# A nanobody against a bacterial DUF3574 protein

The nanobody covered a surface of this bacterial DUF3574 domain-containing protein where a helix lay beside strands bearing hydrophobic side chains, bordered by loops with several prolines and acidic residues.

Target sequence: MREYDLYVPLTYNDGTPIEPEKLGRLKDRLLDAFGGLTFFPQRSEGHWKVGDVAFRDEIVILRVLTADQARARRFFRSLKEELKRELRQEEILIVEKKAQVI

Starting nanobody: DVQLQESGGGLVQAGGSLRLSCAASGSLDSNYLVGWWRQAPGKEREFVARISGSGNTHLADSVKGRFTISIDSAENTLALQMNRLKPEDTAVYYCFATNINSYWGQGTQVTVSS

Predicted starting complex, target first:
């Protein structure tokens, strides 16, 4: 099994909220593709640094679990590029981890 | 589920003030981004103000210096203080909360007469 964590900001870089409909569509795409989704808020008391600039982005983590690594990698490679454009981000972080089901 | 209810709208003369409140049923102590959008007749919905779970705020340029967003700890509600109101602030104001799930109030009318 593989676990994929997608880090999604809730705001554009200027602090304006991403339209909730875009976030809803993203959620629906993950549910349609993988049949399940877990989400976690990133703690906002910490902040992310990009070079010497500190940002206090509000971020959620969307987690999917799948046995089909090849399909998931194709899906997330395409999704990453779409989200960079749609959310106006230079990068979208996606983390793949090995998961053991007990 | 979260249910949101706005209050505090009404009719006010230009230069006046109003205070909007948003009450939530359910859990808002999760890490939601909360705030207001507004929609004037014949226009697209416009962002007004938001506050994060850490207390960081952001306001649209059109309302900076006039509006303040805060948590009212005595009422456990989200508040929008609107000062120096202008006729162009006339709109339905919607409370929202989002984290990947999104919840909206039904809206409260604000009307600013010239």
């Amino acid at each position: 099994m593989r676990e994929y964590d997608l880090y999604v900001p809730l705001t554009y870089n200027d602090g304006t909220p991403i339209e909730p409909e875009k976030l809803g569509r993203l959620k629906d795409r993950l549910l349609d593709a993988f049949g399940g989704l877990t989400f976690f808020p990133q703690r906002s008391e910490g902040h992310w640094k990009v070079g010497d600039v500190a940002f206090r982005d509000e971020i959620v983590i969307l987690r999917v679990l799948t046995a089909d690594q090849a399909r998931a990698r194709r899906f997330f490679r395409s999704l990453k590029e779409e989200l960079k454009r749609e959310l106006r981000q230079e990068e979208i972080l996606i983390v793949e981890k090995k998961a053991q089901v007990i | 589920d979260v249910q949101l209810q706005e209050s505090g709208g009404g009719l006010v003369q230009a230069g006046g003030s109003l205070r909007l409140s948003c009450a939530a049923s359910g859990s808002l102590d999760s890490n939601y981004l909360v705030g207001w959008w507004r929609q004037a007749p014949g226009k697209e919905r416009e962002f007004v103000a938001r506050i994060s779970g850490s207390g960081n705020t952001h306001l649209a340029d059109s309302v900076k210096g006039r509006f303040t967003i805060s948590i009212d700890s005595a009422e456990n509600t989200l508040a929008l203080q609107m000062n120096r109101l202008k006729p162009e602030d006339t709109a339905v104001y919607y409370c929202f909360a989002t984290n990947i799930n999104s919840y909206w109030g039904q809206g409260t009318q604000v009307t600013v007469s010239s």

Numbering is sequential along each chain and follows no antibody scheme. None of these binders was made or assayed; structures and binding effects alike are predictions. Each variant was built on the best design so far, called the parent sequence.

## CDR3 against the target's helix and strands

The first substitution, T98Y, enlarged a CDR3 threonine that only grazed target L10 and L23. Computed binding was essentially unchanged, so T98 stayed. The tyrosine hydrogen-bonded to the target's I18 backbone and met P20 and L23, but the pose shifted and binder F96 lost target P17, perhaps cancelling the gain.

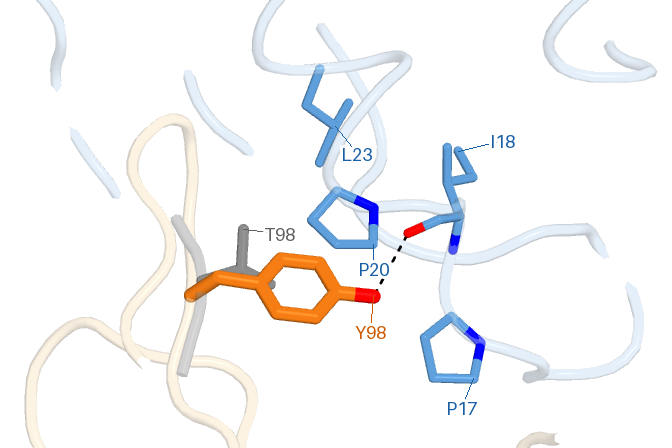
T98Y beside target I18, P20 and L23, with the old side chain gray, the new one orange and target residues blue. Throughout, dashed lines are the polar contacts of just the one model drawn; a bond that most other predictions lack is treated as absent in the text.

S102Y replaced a CDR3 serine resting against target P20. The modelled interaction got stronger, and this became the parent sequence. In a shifted pose, Y102 lay against the target's P20 and L23 and hydrogen-bonded to its I18 backbone. The ring probably covered nonpolar surface while carrying a hydroxyl beyond serine's reach.

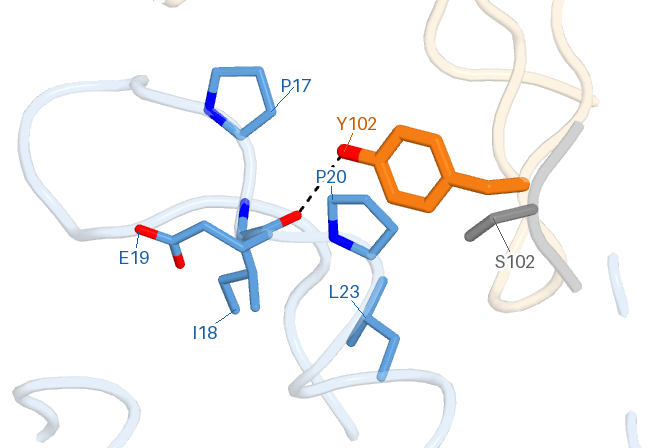
S102Y with target I18, P20 and L23.

I100F/N101F changed the neighboring isoleucine, which touched target V8, L10, K27 and V60, and an asparagine hydrogen-bonded to target K27. Computed binding went up, and both were kept. F100 nestled among target L23, K27, F39, V60 and L62, while F101 also met F39. Aromatic rings plausibly suited this largely hydrophobic patch, though neither substitution was tried alone.

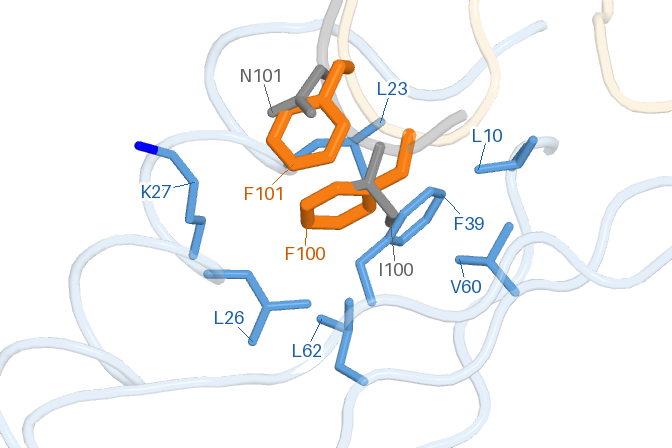
I100F/N101F among target L23, K27, F39, V60 and L62.

In N99L/Y102P, CDR3 exchanged an asparagine lying against target F39 and the tyrosine bonded to target I18. The variant was a far poorer predicted binder and was dropped. It could not be reliably placed on the target; losing the ring or constraining the loop with proline may have contributed.

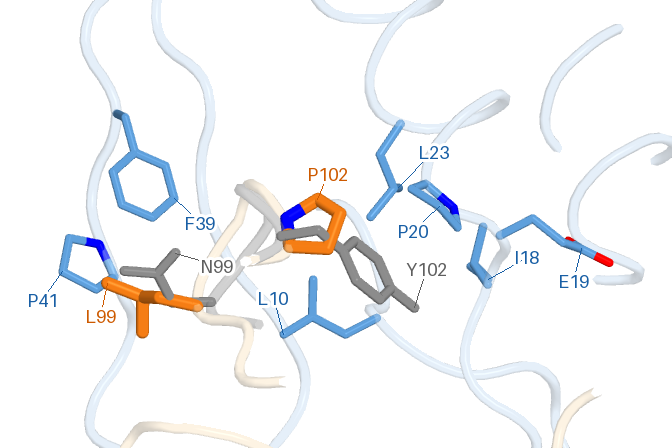
N99L/Y102P laid onto the parent's pose, near target I18, P20 and F39.

N31H/F100E/Y102Q altered a CDR1 contact with target P41, the phenylalanine in the hydrophobic patch and the tyrosine beside target P20. Computed binding fell steeply, leaving the parent sequence in place. No dependable binding geometry emerged. Burying glutamate among hydrophobic residues would probably be costly, but that effect was not isolated.

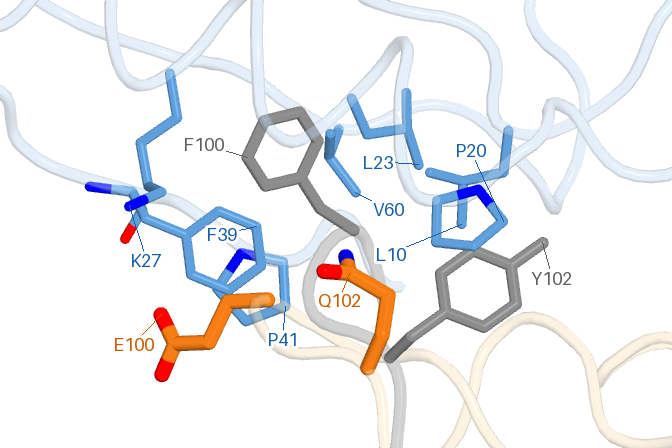
F100E/Y102Q superimposed on the parent's pose, with target L23, K27, F39 and V60.

S30K/Y102L replaced a CDR1 serine that brushed target R43, along with the tyrosine contacting target I18, P20 and L23. The pair was predicted to destabilize the complex greatly and was discarded. The binding mode was uncertain. Leucine cannot make tyrosine's side-chain hydrogen bond, although the lysine might also have been repelled by R43.

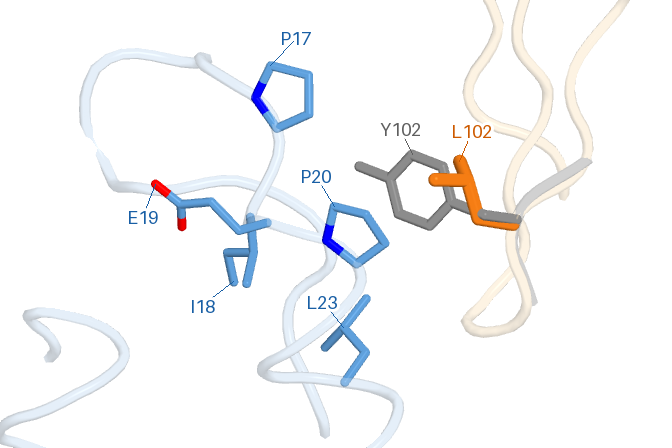
Y102L near target I18, P20 and L23.

N31Q/N99T/F101W changed the CDR1 residue on target P41 and two CDR3 residues on target F39. The modelled interaction became much weaker, and none was retained. Q31 only skimmed P41, which T99 now contacted, and W101 lay against target K27 and F39. Binder F100 lost F39, suggesting that the packing around it had been disturbed.

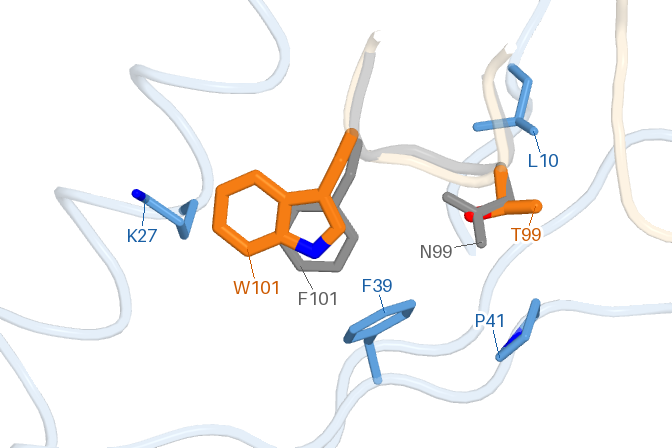
N99T/F101W with target K27, F39 and P41.

F101N/Y102A removed two CDR3 rings, one on target F39 and the other on target I18, P20 and L23. Computed binding dropped sharply, so both rings stayed. N101 regained its hydrogen bond to target K27, but A102 reached only P20. The restored bond apparently could not offset the lost contacts.

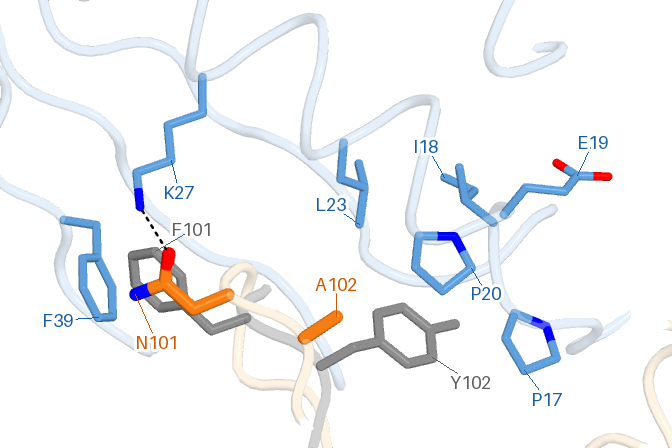
F101N/Y102A with target I18, P20, K27 and F39.

## The target's loops and the adjoining hydrophobic patch

N31S/S52N/T98L involved all three CDRs: N31 had rested on target P41, while S52 had only light contact with target E58, and T98 with target L10 and L23. This was a better predicted binder and became the parent sequence. S31 made a backbone hydrogen bond with target Q42, N52 hydrogen-bonded to E58, and L98 settled against L10. Any of these could have supplied the gain.

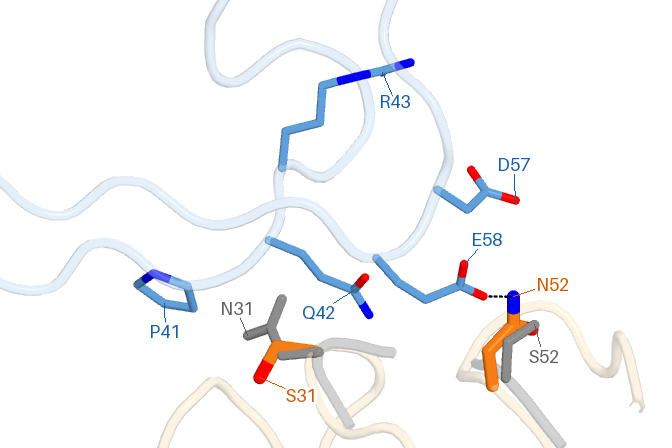
N31S/S52N beside target P41, Q42 and E58.

N99P replaced the CDR3 asparagine next to target F39. It was predicted to destabilize the complex severely and was not kept. P99 merely grazed target L10, and binder F100 lost target L26 and K27. Proline's restricted backbone probably moved its neighbor out of position.

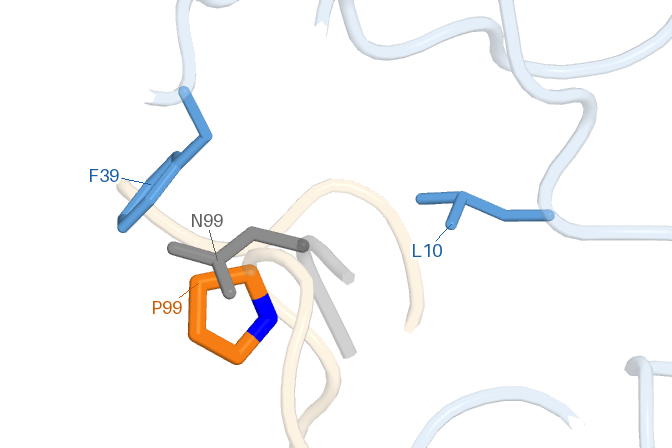
N99P with target L10 and F39.

N52S/F100I/Y102A shortened the CDR2 partner of target E58 and the CDR3 residues in the hydrophobic patch and beside target I18. The modelled interaction weakened greatly, and the parent sequence stood. S52 still touched E58 but without a hydrogen bond, I100 missed target L26 and V60, and A102 kept only target P20. These losses may have added together.

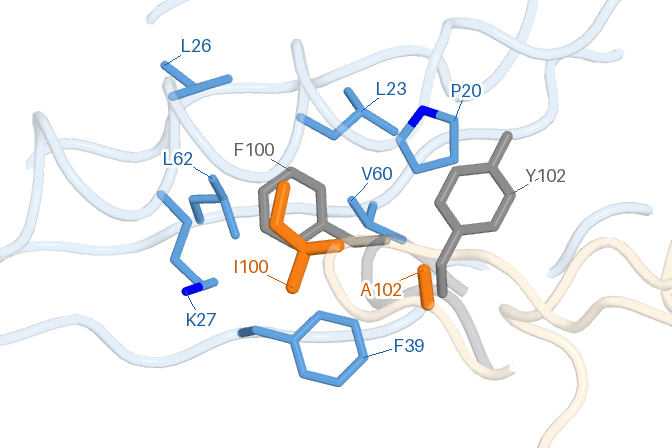
F100I/Y102A among target P20, L23, L26, F39 and V60.

With N52H/Y102N, the side chains hydrogen-bonded to the target's E58 and I18 backbone were both exchanged. The result, a much poorer predicted binder, was set aside. No trustworthy placement was found, so contacts could not explain it, though asparagine plausibly lacked the reach and surface of tyrosine.

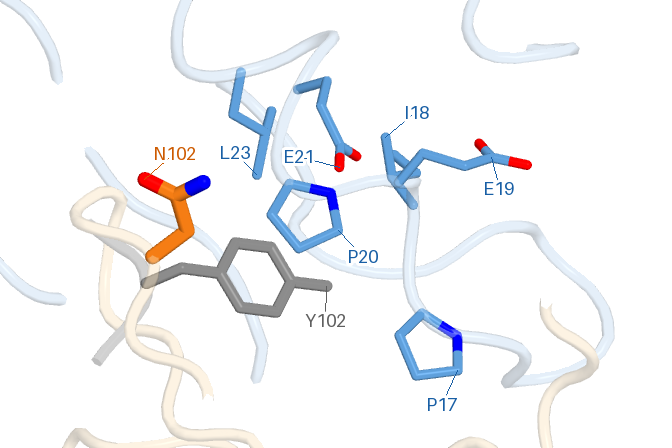
Y102N near target I18, P20 and L23.

S31T/N52K/F96Y changed the hydrogen-bond partners of target Q42 and E58, plus a CDR3 ring on target P17. Computed binding went down, and the substitutions were dropped. T31 rested on target P41, K52 formed a salt bridge with target D57 and a hydrogen bond to its backbone, and Y96 scarcely reached P17. The new charge pair seemingly did not repay what was lost.

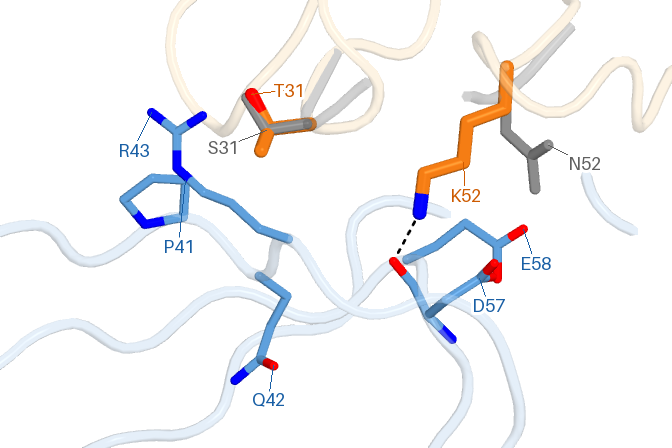
S31T/N52K with target P41, Q42, D57 and E58.

S30G/H58R/L98I replaced a CDR1 serine skimming target Q42, a CDR2 histidine that bonded to the target's D14 backbone and touched G15, and the CDR3 leucine on target L10. The modelled interaction got weaker, so the parent sequence remained. R58 added a salt bridge to D14 and I98 still met L10, while G30 made no lasting contact and binder L33 lost target E58. These contacts offered no clear explanation.

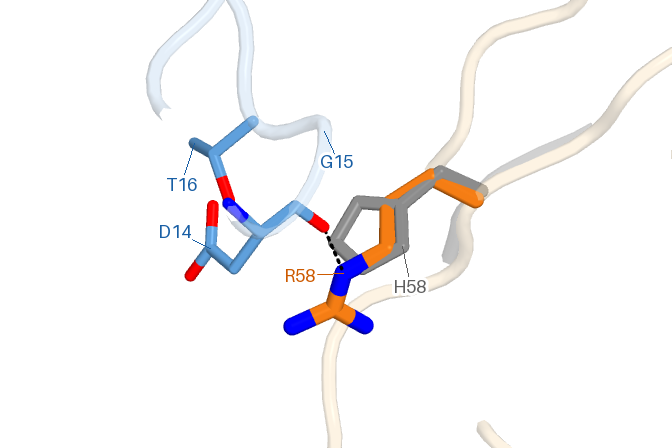
H58R beside target D14, G15 and T16.

N99D put a charge on the CDR3 residue against target F39. Computed binding held roughly level, and N99 was retained. Aspartate kept the F39 contact, probably because it closely matches asparagine in shape.

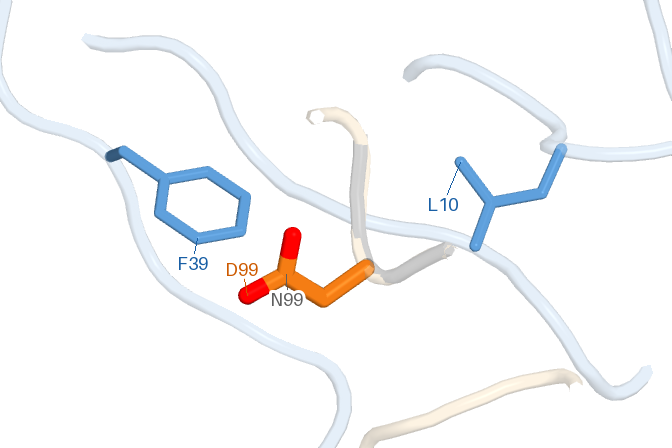
N99D with target L10 and F39.

Y32E replaced a CDR1 tyrosine that had no persistent target contact. The variant was a poorer predicted binder and was not adopted. E32 lay against target L10 and V60, where a carboxylate would likely shed water without finding a polar partner.

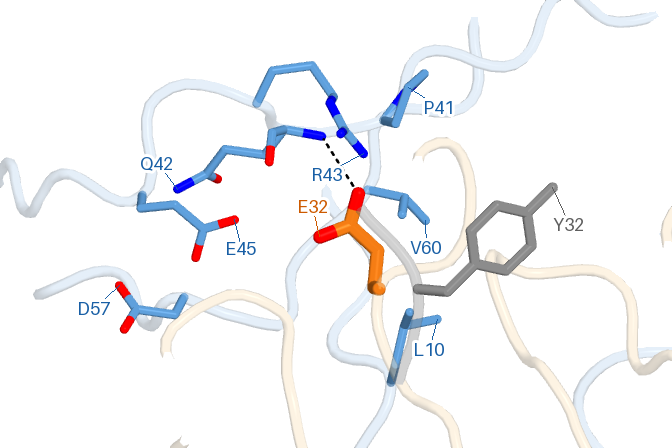
Y32E near target L10, P41 and V60.

## The interface as a whole

The best design carried N31S/S52N/T98L/I100F/N101F/S102Y. It was a far better predicted binder than the start, with a confidently modelled interface.

Final nanobody: DVQLQESGGGLVQAGGSLRLSCAASGSLDSSYLVGWWRQAPGKEREFVARINGSGNTHLADSVKGRFTISIDSAENTLALQMNRLKPEDTAVYYCFALNFFYYWGQGTQVTVSS

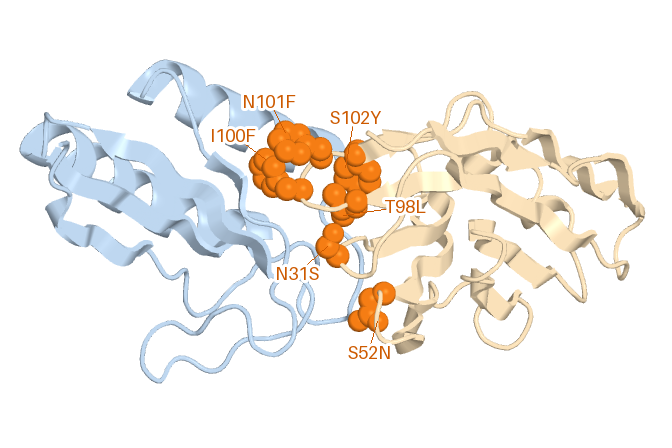
The final complex, with the target pale blue, the binder pale orange and side chains that differ from the start as orange spheres.

The predictions favored an aromatic CDR3. Tyrosine at binder position 102, covering the target's P20 and L23 and bonding to its I18 backbone, was the only gain traced to a single substitution. Every variant that removed it had far weaker computed binding, though each carried other changes. Phenylalanines at 100 and 101 were favored as a pair over the hydrophobic patch around target F39, with asparagine or aspartate at 99.

Around that core, the models favored binder S31, N52 and L98 as a set: small polar partners for target Q42 and E58, and an aliphatic one for target L10. Binder F47, R50, H58 and F96 still held the target's D14–P17 loop, while framework R45 and W104 met target E21 and P20. The predictions argued against proline at binder position 99, glutamate facing the hydrophobic patch, and counting on a new salt bridge to make up for lost contacts.